Nanobody mutations at a tryptophan-bearing surface of thioredoxin

A tryptophan sits in a loop just ahead of the active-site cysteines of the target, a thioredoxin from Methanosarcinaceae. The binder is a nanobody modelled against it. All structures and outcomes here are predictions, and real binding may differ.

Target sequence: MSKMDDLEAIRKKRLQELQRSLEARQYPAEPVVVTDTGFNQFISQYPLVVIDCWAQWCAPCRMLSPTIDQLASELQGKIVFGKLDTDHNPKTAQNMGISSIPTLLVFRQGHLVDRISGALPKQPLLQRLTPFIY

Starting nanobody: QVQLVESGGGLVQAGGSLRLSCAASGYDLSDYDMGWFRQAPGKEREGVAAMRAKTGRTLYADSVKGRFTISRDKGKNTVYLQMDSLKPEDTATYYCAALRITRRGLEILQWGQGTQVTVSS

Here is the predicted structure of the unmutated complex.
């Protein structure tokens, strides 16, 4: 009785882990390039989206980019990251009120829930984002 | 073809203000995107503010948001950077630049010669 219950619990746990892994791989593992045309669809397509608003002339934006790449991979299936070039996408920059960069926009179910100004290191940024995941 | 000359730099105490000017000759400033950049000793040159030619829309580095204001006077063919609440970290040579946004990125068409800003503690 106990041994068969233990085996059944192990099998159920492994099936759940496989399902979660398969579902996570349907999500991007890299930041997605976002434009004026695709912005509204992108923020509504996934439960939790973070948009990195940047410009080429912005050195802190370029320093933040590797951190965003790392988090996109590590948080695949939990957060989808996008990158928005504010020089080439002026409509979204205007509509979202982007007046400084870098700025991260956090969307949950298509609604803006946080705005993070400045280039944070990975651990403080992860700590800021973790409450939206769990 | 474009000449940009900055002025207005100097020594100022922390919390003070300066206004930098960038006078253009050889072209009309309203035809170009314009930016202010700075370079502190031992650091890379970085953008601090930009203004779009067509719309006048402004964008700032986060480090200067709310303290610096880029503006222009078309009649004087001049771009300004109003710098308020200055911090020692703002100490740098400041450059004005004419910009071109292309489909592949941002191109600096012309640099000014630079003006020194020193903020003492």
């Amino acid at each position: 009785m106990s041994k068969m219950d233990d085996l059944e619990a192990i099998r159920k746990k492994r099936l759940q882990e496989l399902q979660r892994s398969l579902e996570a791989r349907q999500y991007p593992a890299e930041p997605v390039v976002v434009t004026d045309t695709g912005f509204n669809q992108f923020i509504s397509q996934y439960p939790l989206v973070v948009i990195d608003c940047w410009a080429q002339w912005c050195a802190p934006c370029r320093m933040l980019s590797p951190t965003i790449d790392q988090l996109a991979s590590e948080l695949q299936g939990k957060i989808v990251f996008g990158k928005l070039d504010t020089d080439h996408n002026p409509k979204t920059a205007q509509n979202m009120g982007i007046s400084s960069i870098p700025t991260l926009l956090v969307f949950r179910q298509g609604h803006l829930v946080d705005r993070i100004s400045g280039a944070l290191p990975k651990q403080p940024l992860l700590q800021r984002l973790t409450p939206f995941i769990y | 073809q474009v000449q940009l000359v900055e002025s207005g730099g100097g020594l100022v105490q922390a919390g003070g203000s300066l206004r930098l000017s960038c006078a253009a000759s050889g072209y009309d400033l309203s035809d170009y995107d314009m930016g202010w950049f700075r370079q502190a000793p031992g650091k890379e040159r970085e953008g601090v503010a930009a203004m779009r030619a067509k719309t006048g829309r402004t964008l700032y580095a986060d480090s200067v948001k709310g303290r610096f204001t880029i503006s222009r006077d078309k009649g004087k063919n001049t771009v300004y950077l109003q710098m308020d609440s200055l911090k020692p970290e703002d100490t740098a040579t400041y450059y004005c630049a004419a910009l071109r946004i292309t489909r592949r990125g941002l191109e600096i068409l012309q640099w000014g010669q630079g003006t020194q800003v020193t903020v003492s503690s």

Numbering runs sequentially along each chain, with no antibody scheme. Mutations always belong to the binder.

At the start, the target's Trp57 lies against binder Phe37, Ala50, Leu59 and Leu106, and shares a backbone hydrogen bond with binder Gly47. Framework residues Tyr60 and Asp62 pair backbone to backbone with the target's Ser99 to Ile101 stretch. CDR3 reaches the target's Gln56, Asp87 and His88.

The first design carries R52V, T102D and G105A. In CDR2, Arg52 hydrogen-bonds to the target's Asp87 backbone. In CDR3, the Thr102 backbone bonds to target His88, and Gly105 grazes Gln56 and His88. The set is computed to be unfavorable. Val52 has no lasting contact and Asp102 only brushes His88, although binder Arg103 gains a backbone bond there. Valine can neither reach nor donate as arginine does, which may contribute.

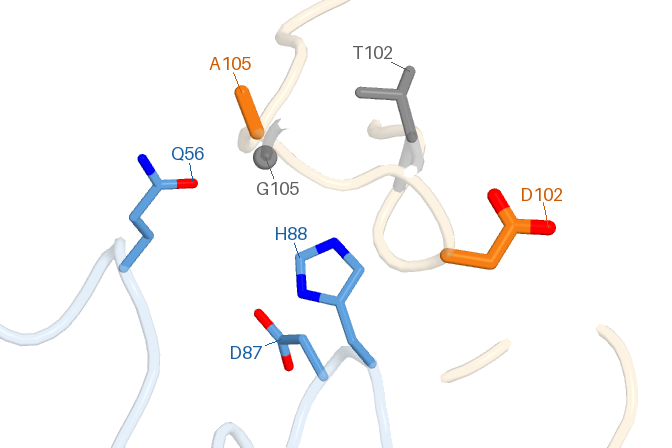
T102D and G105A near target Gln56, Asp87 and His88, old binder overlaid on the new pose, with old side chains gray, new ones orange and target residues blue. These views use one predicted model apiece and draw its polar contacts as dashes; the description keeps to bonds found in a majority of the models.

Again from the start come L59I, I101Y and T102S. CDR2's Leu59 rests on target Trp57 and Ile98 through Ile101, binder Ile101 lies against Asp87 and His88, and Thr102 bonds to His88. The result is computed to be strongly unfavorable. No reliable pose emerges, so the cause cannot be traced.

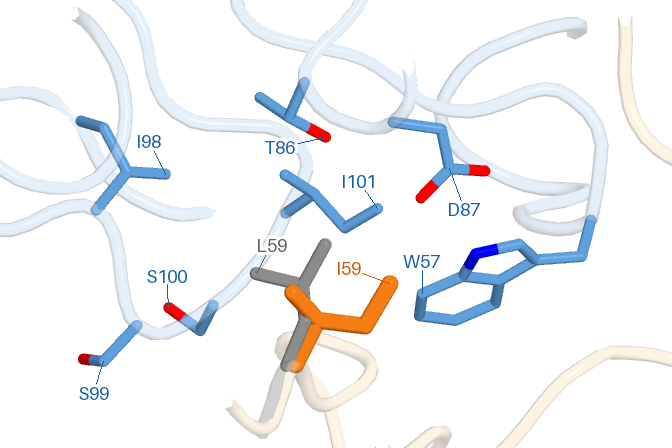
L59I overlaid on the earlier pose, with target Trp57 and Ile98 through Ile101.

R57Y, I101S and G105S follow. CDR2's Arg57 only skims the target's Ala93 and Ile98, while binder Ile101 and Gly105 sit by His88 as before. This design is computed to be strongly favorable and becomes the running best. Tyr57 lies against the target's helical Ala93 and Gln94 and hydrogen-bonds to the Ile98 backbone. Ser101 makes only light contact, and the Ser105 backbone bonds to His88. Binder Arg52 also gains contact with Pro90, and Leu59 with Thr86. A flat ring plausibly suits the helix surface, though this design alone cannot divide the credit.

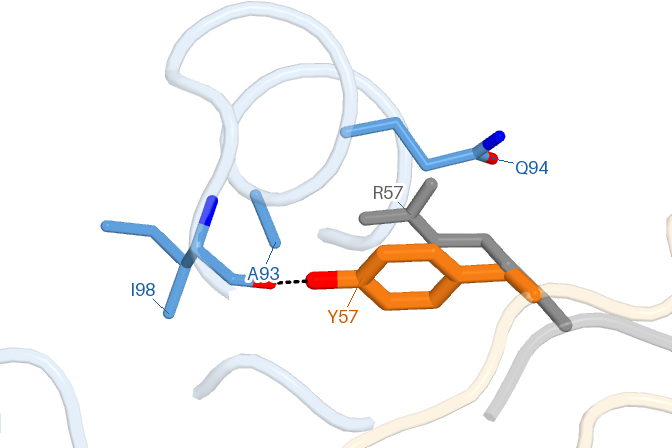
R57Y with target Ala93, Gln94 and Ile98.

The next design combines Y57A, S105W and L106D. These replace the ring on the target helix, the serine at His88, and a leucine that touches Trp57 and Gln56 and bonds to the latter through its backbone. Together they are computed to be strongly unfavorable, and the binder finds no dependable placement. Lost nonpolar surface or the bulk of tryptophan could be responsible.

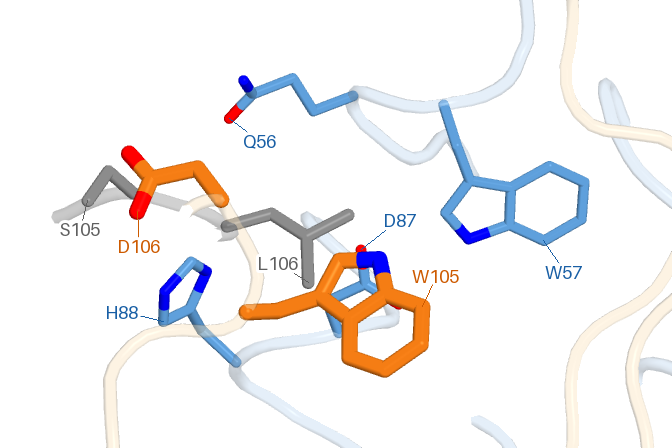
S105W and L106D overlaid on the earlier pose, with target Gln56, Trp57, Asp87 and His88.

S105T and L106H change only the CDR3 pair facing target His88, Gln56 and Trp57. The pair is computed to be unfavorable. Thr105 keeps the backbone bond to His88, but His106 leaves Gln56 and Trp57 to lie against Asp87 and hydrogen-bond to it. The new polar contact apparently does not repay what leucine supplied.

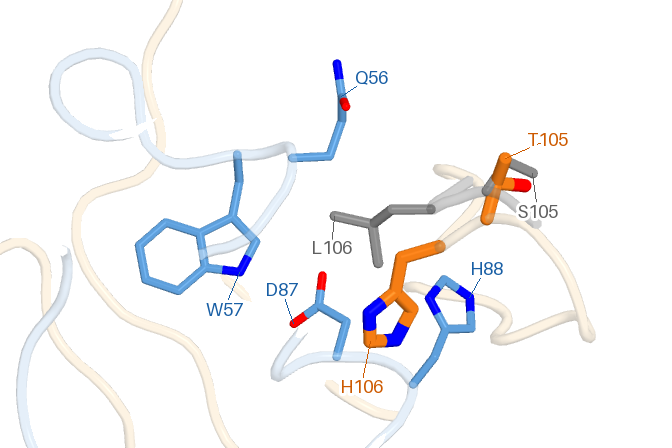
L106H and S105T with target Gln56, Trp57, Asp87 and His88.

T55W and S101D alter two lightly engaged residues, CDR2's Thr55 near target Gln94 and Ser101 near Asp87 and His88. Their effect is computed to be strongly unfavorable. Trp55 reaches Pro90 and Asp101 bonds to His88, but binder Arg52 loses Pro90, Leu59 loses Thr86, and Leu106 loses its bond to Gln56. Tryptophan may displace the arginine, and the new carboxylate may be repelled by Asp87.

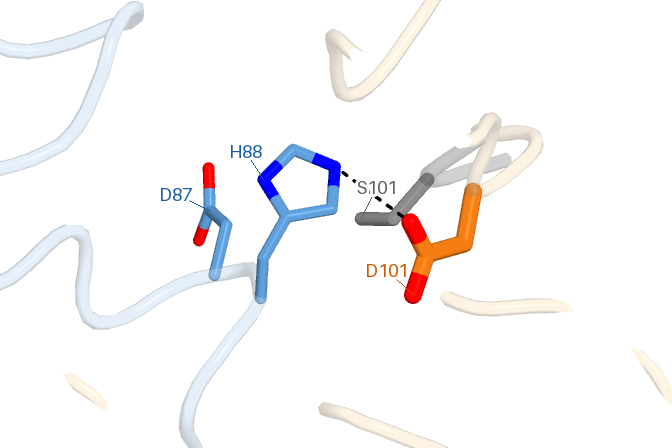
S101D with target Asp87 and His88.

Y57G, on its own, removes the side chain lying on target Ala93 and Gln94. It is computed to be strongly unfavorable, leaving no trustworthy pose. The running best evidently depends on this position, probably for packing, although glycine could also loosen CDR2.

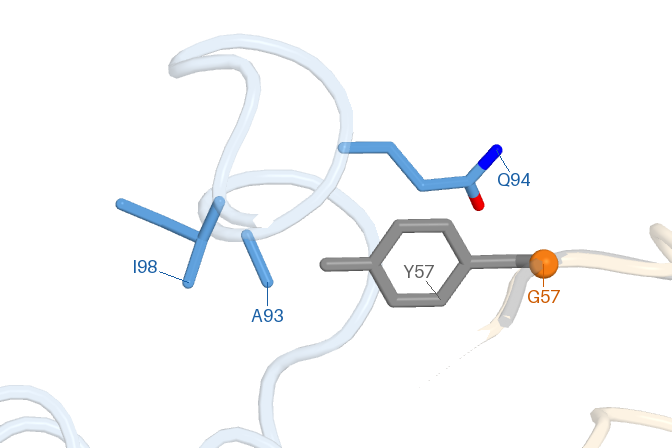
Y57G overlaid on the earlier pose, with target Ala93, Gln94 and Ile98.

Y57L comes with T102D and L106Q, changing the helix contact and the residues bonded to target His88 and Gln56. This combination is computed to be strongly unfavorable. The complex is too uncertain to read, so leucine's merit as a substitute for the ring stays unresolved.

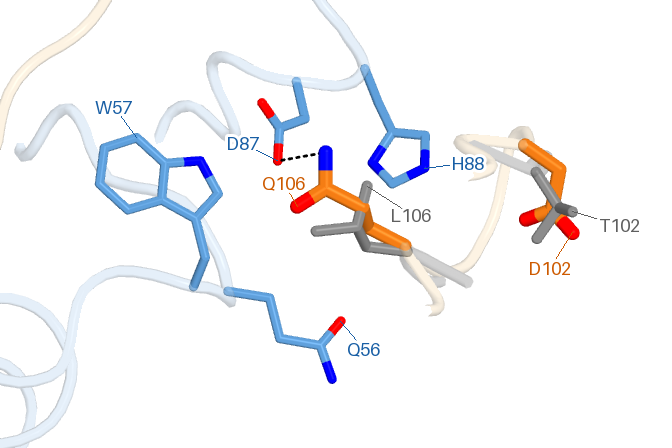
L106Q and T102D with target Gln56, Trp57, Asp87 and His88.

Y57R swaps the tyrosine on target Ala93 and Gln94 for the original arginine, keeping both new serines. The reversion is computed to be strongly unfavorable. Arg57 bonds to the Ile98 backbone but does not pack on the helix, and the binder's Arg52 and Leu59 lose Pro90 and Thr86. This isolates tyrosine's contribution and suggests that its packing matters more than its hydrogen bond.

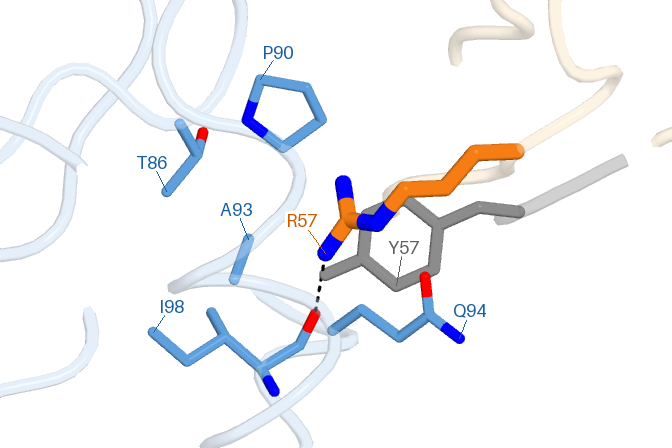
Y57R with target Thr86, Pro90, Ala93, Gln94 and Ile98.

Y57F, R103T and L106G remove the tyrosine hydroxyl, an arginine grazing target His88, and the leucine on Gln56 and Trp57. The net effect is computed to be about neutral, and the running best stands. Phe57 still covers Ala93 and Gln94 without the bond to Ile98. Thr103 and Gly106 make no persistent contact, and binder Thr102 and Ser105 lose their bonds to His88. The ring may be enough at 57, and these CDR3 contacts seem dispensable here, though opposing effects could cancel.

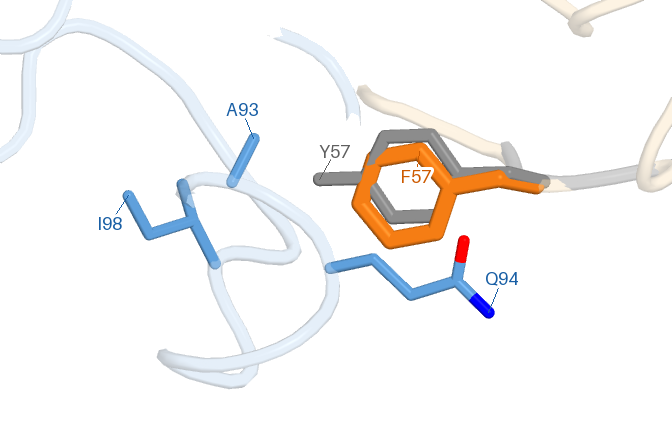
Y57F with target Ala93, Gln94 and Ile98.

L59F and S101P change the leucine spanning target Trp57, Thr86 and Ile98 through Ile101, and the serine beside His88. The outcome is computed to be strongly unfavorable. Phe59 keeps Trp57 and Thr86 and reaches Ala93, but abandons the Ile98 stretch. Pro101 lies against Asp87 and His88. Binder Arg52 loses Asp87 and Pro90, and Tyr57 loses Ala93, suggesting that a rigid ring at 59 crowds its neighbors.

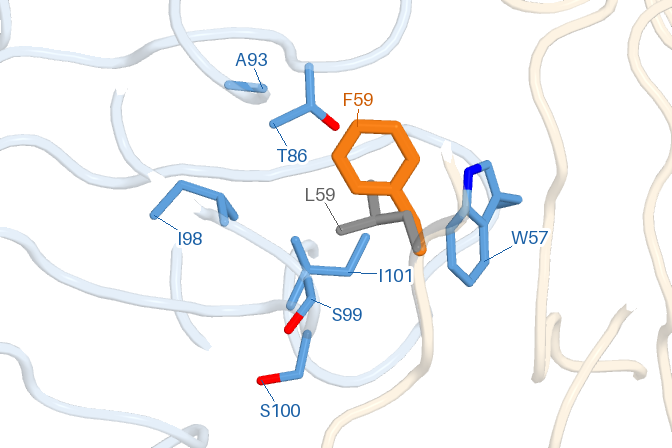
L59F with target Trp57, Thr86, Ala93 and Ile98 through Ile101.

L59M changes the same leucine, alongside R104P at a CDR3 residue that hardly meets target His88. Computed to be favorable, this design becomes the running best. Met59 keeps all of leucine's partners, and Pro104 only skims Asp85 and His88. Binder Ser101 now bonds to His88, and Arg103 lies against it and bonds to its backbone, while Thr102 loses its bond. Flexible methionine may fit more easily and proline may organize CDR3, but their effects are not separated.

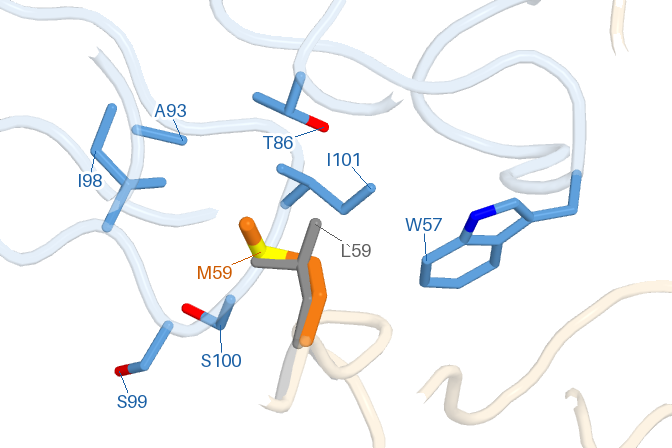
L59M with target Trp57, Thr86, Ala93 and Ile98 through Ile101.

A53V, Y57R and S105R are then applied. CDR2's Ala53 has no regular target contact, Ser105 bonds to His88, and Tyr57 packs on the helix, now bonding to the backbones of both Ala93 and Ile98. The trio is computed to be strongly unfavorable, with no credible pose. That agrees with the earlier reversion at 57, though the other mutations may add to it.

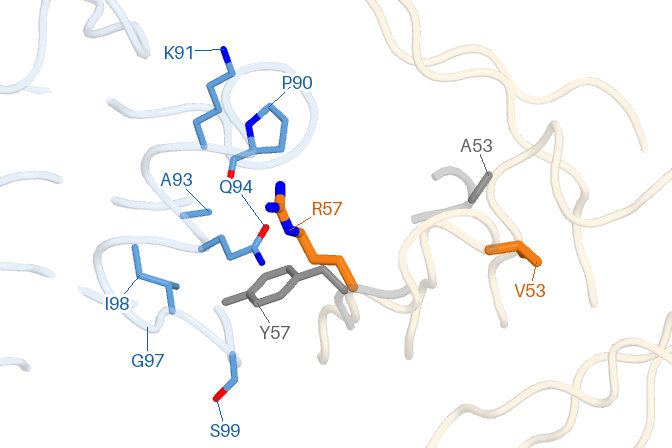
Y57R and A53V overlaid on the earlier pose, with target Pro90, Ala93, Gln94 and Ile98.

R103D and L106D replace the arginine on target His88 and the leucine now lying against Gln56 and Asp87. The two aspartates are computed to be strongly unfavorable. No pose is well defined, but repulsion from the target's Asp85 and Asp87 is a reasonable guess.

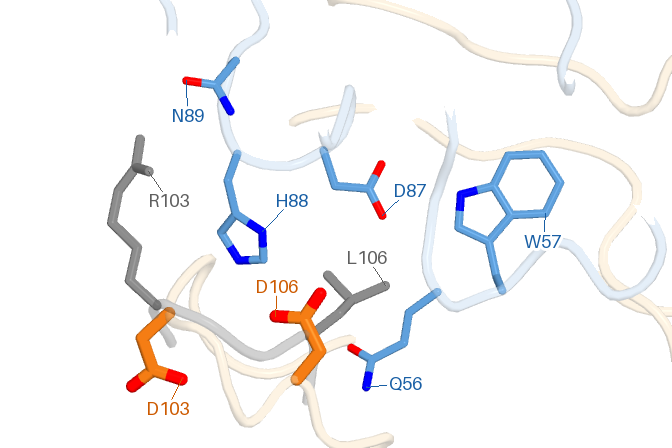
L106D and R103D with target Gln56, Trp57, Asp87, His88 and Asn89.

M59L, R103P and L106Y alter the methionine between target Trp57 and Ile98 and those same CDR3 positions. This set is computed to be strongly unfavorable. Leu59 misses Thr86, Pro103 touches His88 without a hydrogen bond, and Tyr106 trades Gln56 and Asp87 for Trp57. Binder Arg52 also loses Pro90. Leucine served at 59 earlier, so the CDR3 mutations may bear much of the cost.

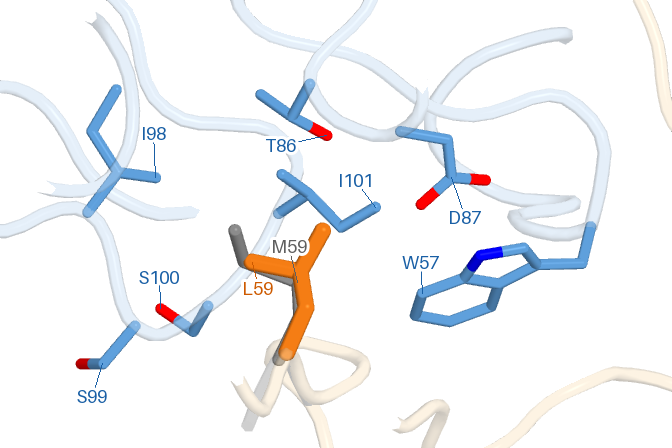
M59L with target Trp57, Thr86, Asp87 and Ile98 through Ile101.

Y57M, R103N and S105N replace the ring on the target helix and two residues bonded to His88. The change is computed to be strongly unfavorable, and the binder has no convincing position. Methionine may lack the flat face wanted at 57, but the asparagines confound that reading.

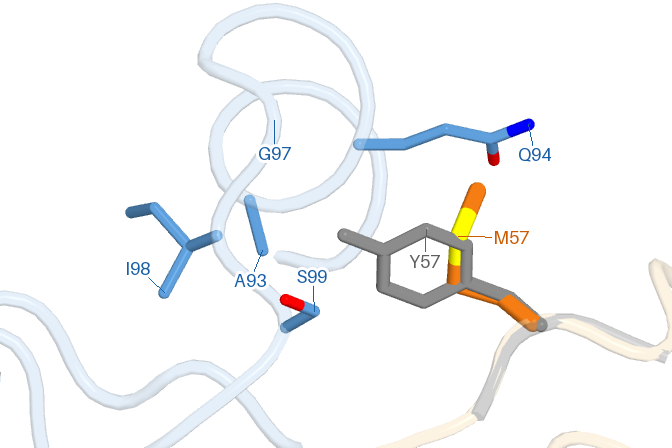
Y57M overlaid on the earlier pose, with target Ala93, Gln94, Gly97, Ile98 and Ser99.

T58P changes a CDR2 residue that only brushes target Ser99. It is computed to be favorable and is carried forward. Pro58 itself makes just as little contact, while neighboring Tyr57 gains packing on Ile98 and gives up its bond to Ala93. Proline restricts the backbone and may hold Tyr57 and Met59 in a useful arrangement.

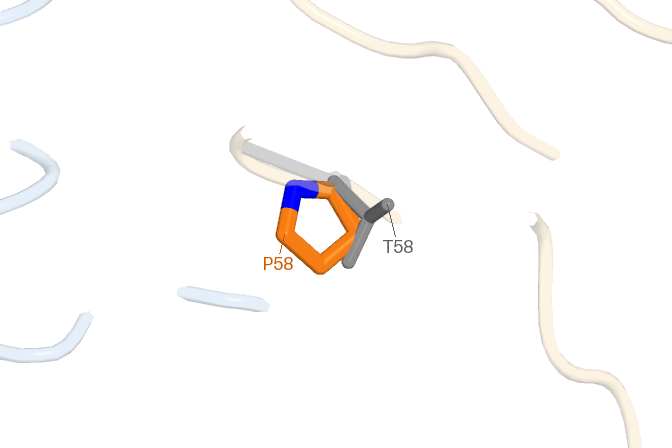
T58P, with no target residue close enough to be drawn.

This last design is the overall best, with a confidently modelled interface and a large predicted gain over the start. It carries R57Y, T58P, L59M, I101S, R104P and G105S.

Final nanobody: QVQLVESGGGLVQAGGSLRLSCAASGYDLSDYDMGWFRQAPGKEREGVAAMRAKTGYPMYADSVKGRFTISRDKGKNTVYLQMDSLKPEDTATYYCAALRSTRPSLEILQWGQGTQVTVSS

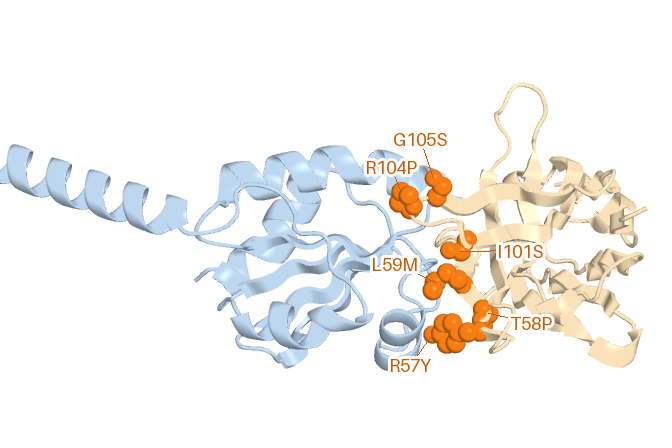
The final complex, target pale blue and binder pale orange, with side chains that differ from the start as orange spheres.

The predictions favor an aromatic ring at binder position 57, against the target's Ala93, Gln94 and Ile98 region. Tyrosine has the best support, and phenylalanine appears tolerated. They favor proline at 58 and a pliable nonpolar chain at 59, methionine or leucine, bridging target Trp57 and Ile98 through Ile101. Binder Arg52 looks worth keeping for its reach to Asp87 and Pro90. The framework contacts with Trp57 and the backbone pairing with Ser99 and Ile101 persist in the final design, although no mutation tests them.

In CDR3, the favored arrangement has serines at 101 and 105 and arginine at 103 bonding to target His88, with proline at 104 and leucine at 106 beside Gln56, though the evidence for each is weaker. The predictions disfavor glycine or arginine at 57 and, less directly, other nonaromatic residues there, bulky rings at 55 or 59, and acidic side chains facing the target's Asp87 loop.